The target was an acetyltransferase from Flavobacteriaceae, possibly a single domain of it.

Target sequence: MIVKPEIVLVGGGGHCHSVLDVIEQENMFIIKGIIDNNLPINHNILDYKIIGADKDIPHLAKDQVYFLITVGQIKSYSVRLKLAKLLEKHECKIASVISPRAYVSRHARIGEGTVVMHNAFVNANAQIGKHCIINTNAGIEHDSIIGNFCHVSTGSIVNGDCTVGDGCFLGSHSTISNGMKIIENSVIGAGKFFK

Starting nanobody (VHH), numbered sequentially like the target: QVQLQESGGGLVQPGGSLRLSCAASGRTSYSNPMGWFRQAPGKGREFVASIGFNVSRTDYTDSVKGRFTISRDNAKNTMYLQMNNLKPEDTATYYCARSKWYLPGRPESDYDHWGQGTQVTVSS

The two are predicted to dock like this:
Amino acid sequence: MIVKPEIVLVGGGGHCHSVLDVIEQENMFIIKGIIDNNLPINHNILDYKIIGADKDIPHLAKDQVYFLITVGQIKSYSVRLKLAKLLEKHECKIASVISPRAYVSRHARIGEGTVVMHNAFVNANAQIGKHCIINTNAGIEHDSIIGNFCHVSTGSIVNGDCTVGDGCFLGSHSTISNGMKIIENSVIGAGKFFK
Amino acid sequence: QVQLQESGGGLVQPGGSLRLSCAASGRTSYSNPMGWFRQAPGKGREFVASIGFNVSRTDYTDSVKGRFTISRDNAKNTMYLQMNNLKPEDTATYYCARSKWYLPGRPESDYDHWGQGTQVTVSS
Repeated sequence: MIVKPEIVLVGGGGHCHSVLDVIEQENMFIIKGIIDNNLPINHNILDYKIIGADKDIPHLAKDQVYFLITVGQIKSYSVRLKLAKLLEKHECKIASVISPRAYVSRHARIGEGTVVMHNAFVNANAQIGKHCIINTNAGIEHDSIIGNFCHVSTGSIVNGDCTVGDGCFLGSHSTISNGMKIIENSVIGAGKFFK
Repeated sequence: QVQLQESGGGLVQPGGSLRLSCAASGRTSYSNPMGWFRQAPGKGREFVASIGFNVSRTDYTDSVKGRFTISRDNAKNTMYLQMNNLKPEDTATYYCARSKWYLPGRPESDYDHWGQGTQVTVSS
């Protein structure tokens, strides 16, 4: 039997609840707990507990423990970037998580720290950077390139041959037309059709 | 920095078996795929097999399918290549490598860290 490594989630908000469900379904990790600066130790997050705060990362990093940022991203990725740098400073092992209910082409490329949520799809020759959120029912079509620290929100579709720069937020159920370029740090509103 | 160390190479007769190991250590994510490449004298380095952090995601070049089995122990950060029914054409230096992407791939350019290699020689 293969012994599963442990994972610590960084951020105990609502996005963390959704990611916990994906981790359970993928079944590649033992969930050690969640760290959060604003919730007390032993506070329950579903069946799991807050086990510390950001200050505890160096102690936790000494074991065979993986980390995943579970702080959400709406319009700014600055908190996620700060956490990623903190994890890098302490040489933490970074997890990536892909729902078994997502379709991810074997020809796709996905950077570390990225989560692909339930029913999302990532099509052939698509490339997704580091620390992205490809949220529930989101779609990344063929040959599209997503930068680092992007959030493609619930039900958002990036059509084929698009380029999305770093730090972009694509709001829920937005649609990006084929062949579009979205400059870094862009915010596309929920339900928008970008052409 | 990631350090990859291969072991298990050697001299074997045709039809024989060897098991290669690749131990990963250092300061990087171990959730990335790992792979085996090989290089025969005078030839380019070619893909042999790869395995994801999700161990059900495996891939093999056609010439080794059914003879080689790649496996991985994520808790020990060690990848293995069980090579059965070895043939003289399997003679090469075998390199382990770590991918910069989460999903296993074949292109050499997907791999950003490499071991020093271990020699496998299949000869009478």

All structures and binding outcomes here were predicted by computer, not measured.

## Candidate 1

The nanobody substitutions Ser29 to Tyr, Ser31 to Trp and Tyr102 to Phe reduced predicted affinity relative to the starting design, which was the first reference. Tyr29 made no lasting contact. Trp31 packed against the target's Pro5 and Tyr66 but lost serine's hydrogen bond to the Ile94 backbone. Phe102 kept its packing and backbone bond but, lacking a hydroxyl, lost the bond to target Glu26. Either missing bond may have mattered.

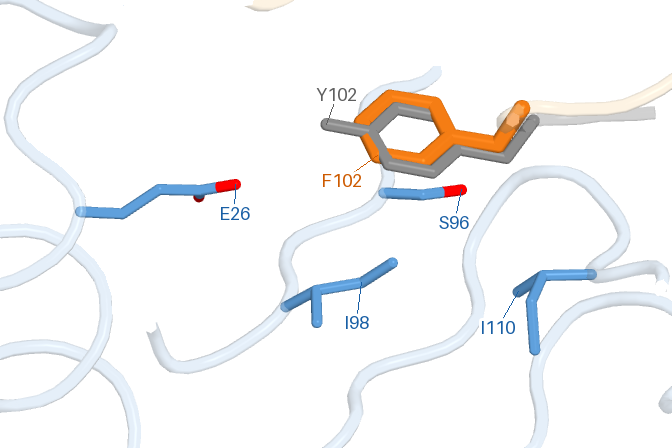
Tyr102 to Phe near target Glu26, Ser96, Ile98 and Ile110, with the old side chain gray, the new one orange and target residues blue. The close-ups each come from a single predicted structure, whose polar contacts are dashed; the discussion ignores those that don't recur across predictions.

## Candidate 2

Ser29 to Glu, Ser31 to Asp and Tyr102 to Phe greatly weakened modelled binding. The nanobody could not be placed reliably, so its new contacts were unknown. Acidic side chains near the target's Glu112 and the Ile94 backbone may have been unfavorable.

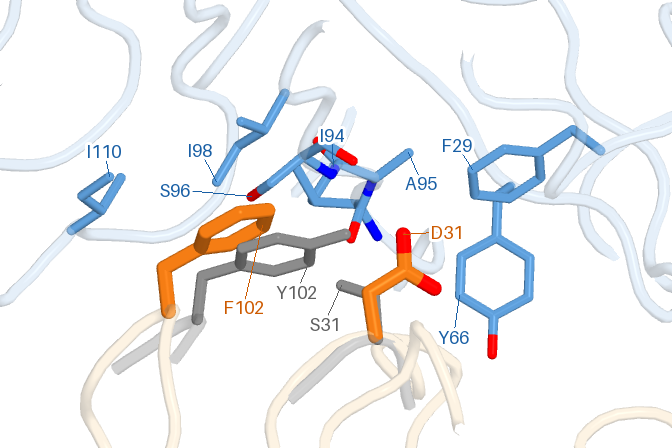
Tyr102 to Phe and Ser31 to Asp, overlaid on the reference pose near target Tyr66, Ile94, Ile98 and Ile110.

## Candidate 3

With Ser31 to Leu, Phe53 to Tyr and Trp101 to Thr engineered in, the nanobody was predicted to be a far looser partner. Again, no dependable pose emerged. Leucine had no hydroxyl to offer, and threonine was probably too small to replace tryptophan across the target's Arg109, Ile110, Gly111 and Gln127, but no mutation could be singled out.

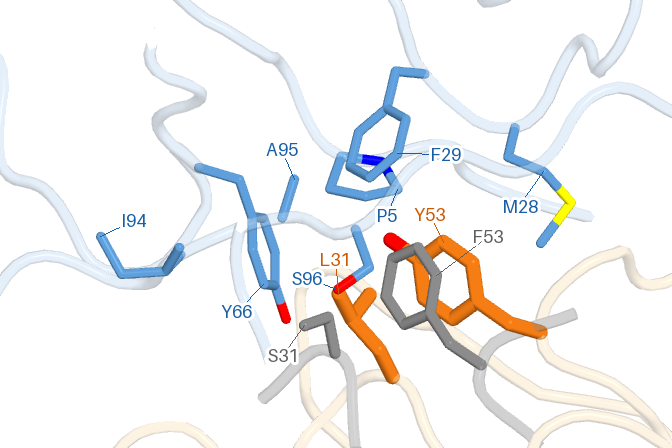
Phe53 to Tyr and Ser31 to Leu near target Pro5, Met28, Phe29, Tyr66 and Ile94.

## Candidate 4

Ser29 to Asp, Tyr30 to Phe and Asp110 to Asn appeared to impair binding in the model. Asp29 put a negative charge beside the target's Glu112, and neutral Asn110 gave up the salt bridge to target Arg109. These costs plausibly outweighed a new hydrogen bond from Phe30's backbone to target Tyr66.

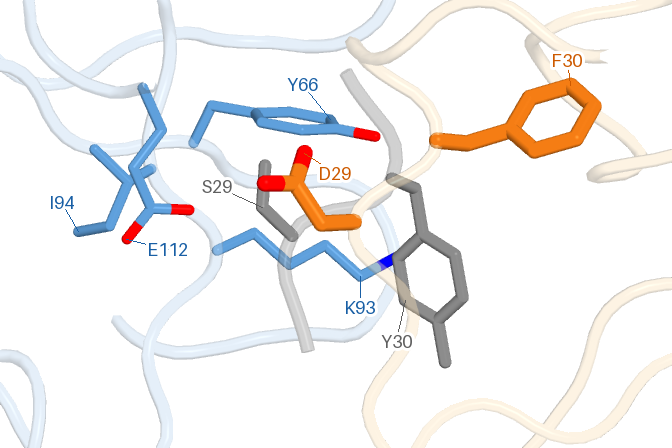
Ser29 to Asp and Tyr30 to Phe near target Tyr66, Lys93, Ile94 and Glu112.

## Candidate 5

The substitutions Ser31 to Thr, Phe53 to Leu and Pro107 to Lys lowered predicted affinity. Thr31 held none of serine's contacts. Phe53 had rested against the target's Pro5, Met28, Phe29 and Tyr66, whereas the smaller leucine reached only Tyr66. Lys107 also brought positive charge close to target Arg109, so each mutation had a possible cost.

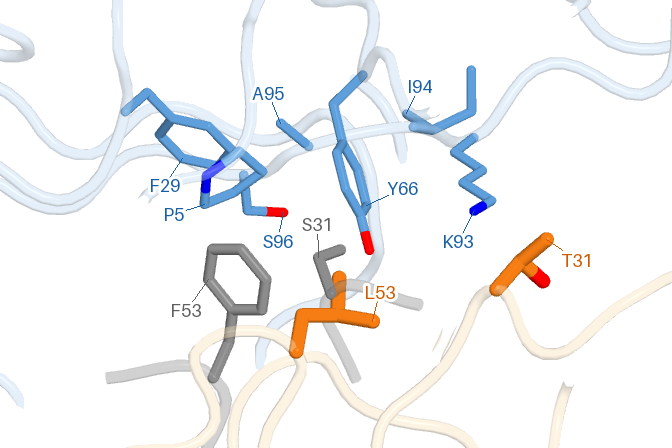
Phe53 to Leu and Ser31 to Thr near target Pro5, Phe29, Tyr66 and Ile94.

## Candidate 6

Tyr30 to Ala improved predicted binding, and this candidate became the reference. Tyrosine had only grazed the target's Tyr66, while alanine packed against both Tyr66 and Lys93. Removing the ring seemingly let CDR1 settle closer. The nanobody's Arg27 gained packing on target Lys93 and a hydrogen bond to the Glu91 backbone, and Ser29's backbone bonded to target Glu112.

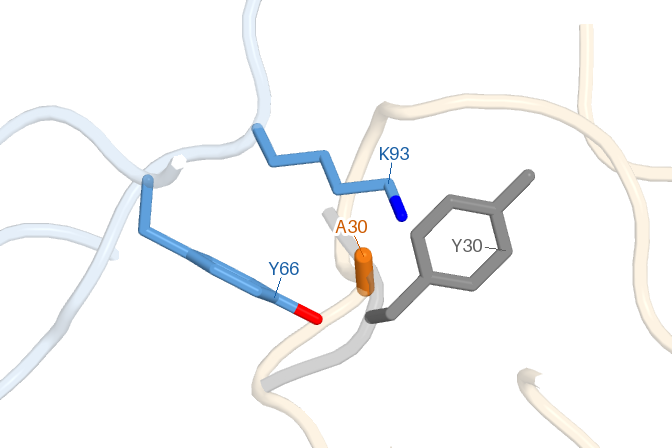
Tyr30 to Ala beside target Tyr66 and Lys93.

## Candidate 7

Adding Ser31 to Asn to the new reference made the nanobody a looser partner in the model. Asparagine stayed against the target's Tyr66, added Ala95, and hydrogen-bonded to the backbone of Ser96 instead of Ile94. Nanobody Tyr102 gained a bond to target Glu26, but Arg27 lost its bond to the target's Glu91 backbone and Asn54 left target Met28. These mixed changes did not clearly explain the decline.

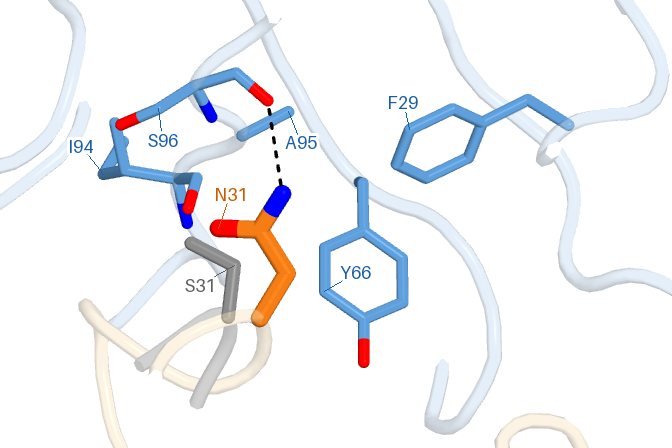
Ser31 to Asn near target Tyr66, Ile94, Ala95 and Ser96.

## Candidate 8

Thr28 to Ile appeared to impair modelled binding. Threonine had brushed the target's Glu112, and isoleucine merely brushed Lys93. The cost was probably indirect, since the nanobody's Arg27 and Ser29 lost the contacts they had gained with Ala30.

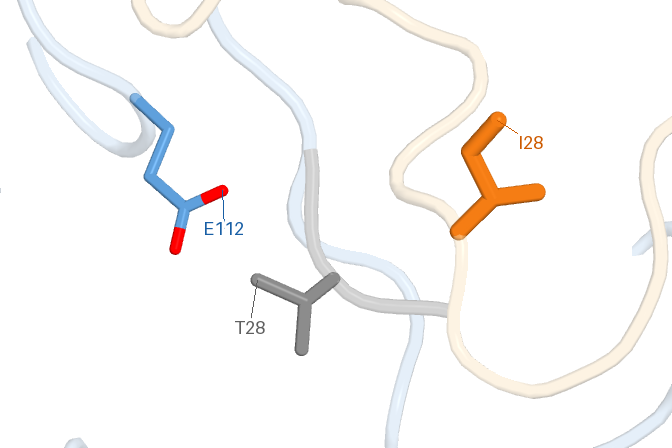
Thr28 to Ile near target Glu112.

## Candidate 9

The substitutions Thr28 to Ser, Ser29 to Asn and Ala30 to Thr reduced computed affinity. Ser28 packed on the target's Lys93, while Asn29 and Thr30 hydrogen-bonded to target Glu112 and Tyr66, respectively. Those polar contacts may not have repaid the loss of alanine's packing and of nanobody Arg27's contact with Lys93.

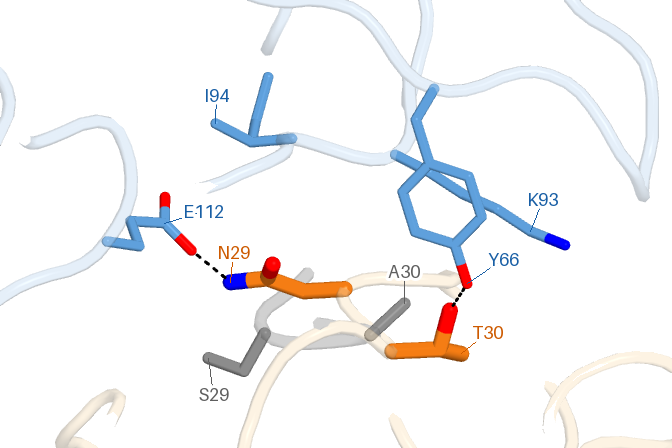
Ala30 to Thr and Ser29 to Asn near target Tyr66, Lys93 and Glu112.

## Candidate 10

Phe53 to Trp sharply weakened predicted binding. Tryptophan met the same target residues as phenylalanine: Pro5, Met28, Phe29 and Tyr66. Despite gains by nanobody Ala75 and Tyr102, the CDR1 contacts that had come with Ala30 disappeared from Arg27 and Ser29. The larger ring may have shifted how the nanobody sat.

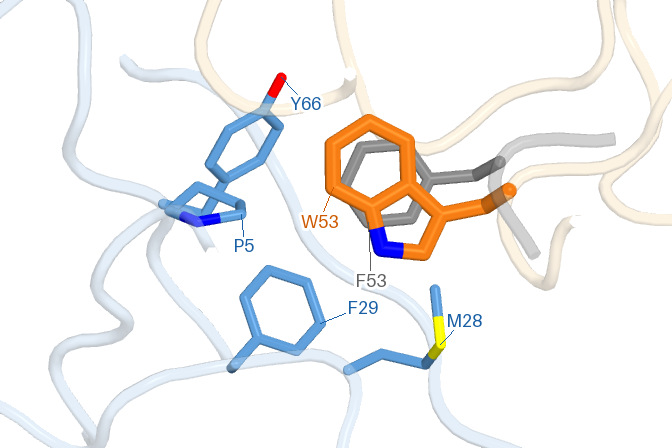
Phe53 to Trp among target Pro5, Met28, Phe29 and Tyr66.

## Candidate 11

Engineering in Ala30 to Ser, Phe53 to Trp and Val55 to Pro gave a much looser predicted partner. Ser30 lay against the target's Glu112 instead of Tyr66 and Lys93, and Pro55 packed on target Met28, which valine had only skimmed. Nanobody Arg27 and Ser29 lost the same contacts as with Trp53 alone, suggesting that tryptophan was again the main cost.

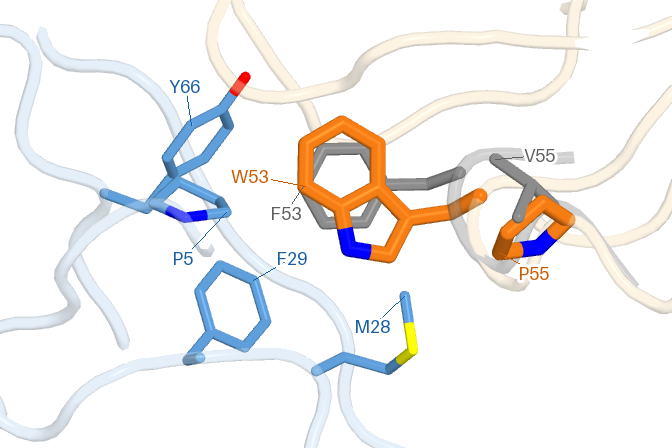
Phe53 to Trp and Val55 to Pro near target Pro5, Met28, Phe29 and Tyr66.

## Candidate 12

Ser31 to Asn, Pro33 to Ala and Gly105 to Leu appeared to improve binding in the model, and all were carried into the new reference. Leu105 packed against the target's His107 and Arg109, where glycine had made no stable contact. Position 33 stayed off the target, though removing proline may have freed CDR1. The backbones of Ser29 and Asn31 now both bonded to the target's Ile94 backbone, and Asn31 also bonded to that of Ser96, while Arg27 and Ser29 gave up their earlier gains. Since Asn31 alone had been unfavorable, the benefit presumably depended on one or both accompanying mutations.

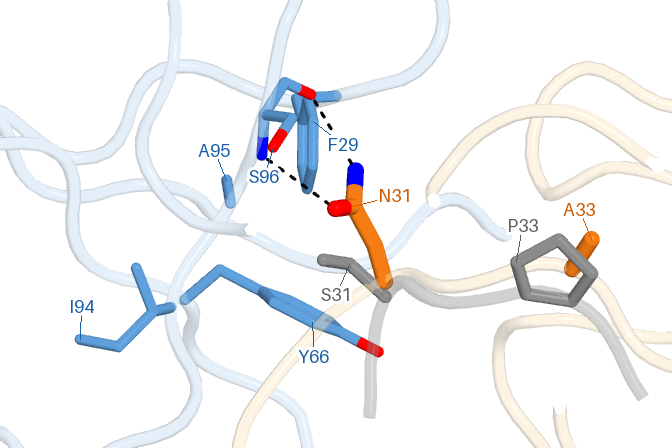
Ser31 to Asn and Pro33 to Ala near target Tyr66, Ile94, Ala95 and Ser96.

## Candidate 13

The Asn54 to Phe substitution reduced predicted affinity. Phenylalanine kept asparagine's contact with the target's Met28 and also reached Glu26, where a nonpolar ring may have been a poor match for the carboxylate. Nanobody Leu103 also lost its packing on target Ile110.

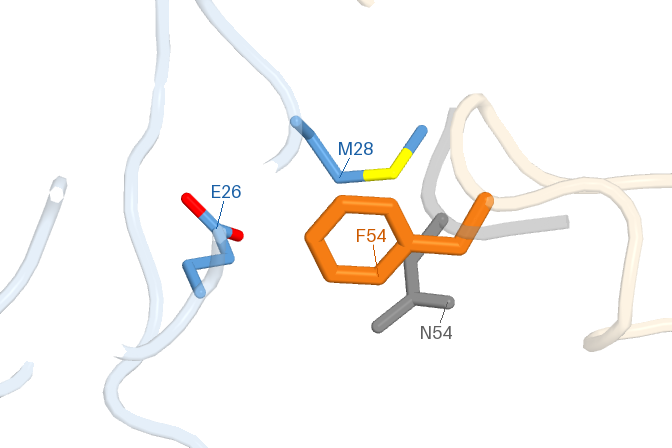
Asn54 to Phe beside target Glu26 and Met28.

## Candidate 14

Ser29 to Leu had essentially no effect on predicted binding and was not kept. Leucine packed against the target's Lys93, but the backbone hydrogen bond to target Ile94 was lost, apparently an even trade.

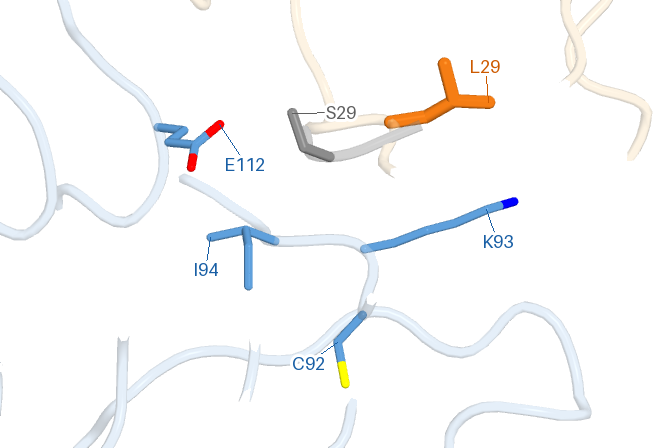
Ser29 to Leu near target Lys93, Ile94 and Glu112.

## Candidate 15

With Asn31 to Arg engineered in, the nanobody was expected to be a far looser partner. Arginine formed a salt bridge with the target's Glu26 and extended its packing to Phe29 and Ser96. However, nanobody positions 29 and 31 both lost their backbone bonds to target Ile94, Asn74 left target Pro5, and Leu103 left target Ile110. Accommodating the long side chain probably cost more than the salt bridge returned.

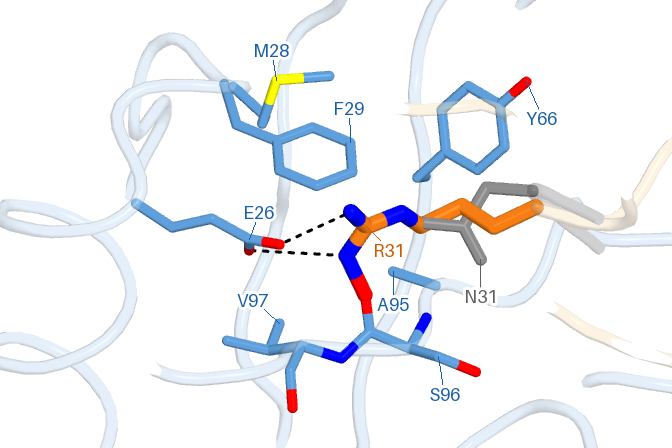
Asn31 to Arg near target Glu26, Phe29, Tyr66, Ala95 and Ser96.

## Candidate 16

Thr28 to Lys, Phe53 to Tyr and Leu103 to Tyr appeared to impair computed binding. Lys28 traded packing on the target's Lys93 for a salt bridge with Glu88. Tyr53 bonded to the target's Met28 backbone but left Pro5 and Tyr66, while Tyr103 kept target Ile98 and Val104 but lost Ala108 and Ile110. Nanobody Ser29 also lost its bond to target Ile94. The new polar contacts seemingly did not make up for the poorer fit.

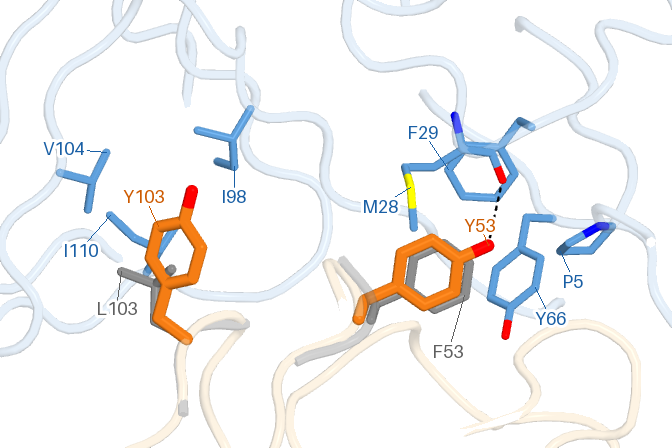
Phe53 to Tyr and Leu103 to Tyr near target Met28, Phe29, Tyr66, Ile98 and Val104.

## Final design

Candidate 12 was the best overall, carrying Tyr30 to Ala, Ser31 to Asn, Pro33 to Ala and Gly105 to Leu. It was predicted to bind far better than the start, with a confidently modelled interface.

Final sequence: QVQLQESGGGLVQPGGSLRLSCAASGRTSANNAMGWFRQAPGKGREFVASIGFNVSRTDYTDSVKGRFTISRDNAKNTMYLQMNNLKPEDTATYYCARSKWYLPLRPESDYDHWGQGTQVTVSS

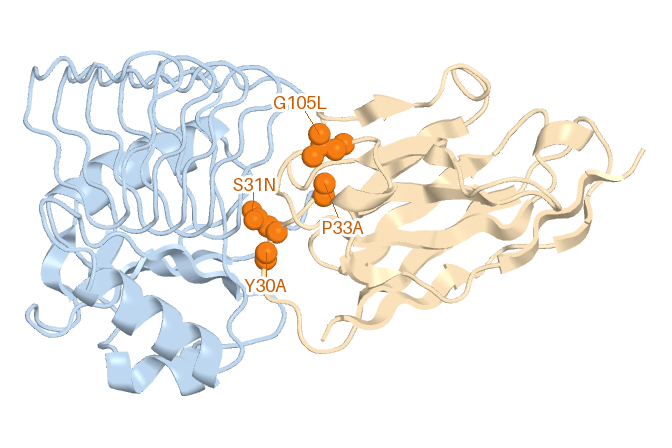
The final complex, with the target pale blue, the nanobody pale orange and the mutated side chains as orange spheres.

## What the target wanted

The predictions favored a CDR1 lying close along the target's Lys93 to Ser96, with a small Ala30 and backbone bonds from positions 29 and 31 to Ile94. Asn31 was favored only alongside Ala33 and Leu105. In CDR2, phenylalanine at 53 best suited the target's hydrophobic patch of Pro5, Met28, Phe29 and Tyr66.

In CDR3, the favored design placed aromatic Trp101 over target Arg109 to Gly111, and Tyr102 within bonding reach of target Glu26 and the Ile110 backbone. Leu103 covered the target's Ile98, Val104, Ala108 and Ile110, and Leu105 met its His107 and Arg109. Nanobody Arg27, Asp59 and Asp110 formed salt bridges with target Glu91, Arg106 and Arg109, respectively. None of these positions was tested alone.

The predictions most clearly disfavored extra bulk, as with Arg31, Trp53 and Phe54, and also Ile28. Like charges beside the target's Glu112 or Arg109 looked unfavorable too, though they were seen only in combinations. New salt bridges or hydrogen bonds generally failed to pay off when existing packing and backbone pairing were lost.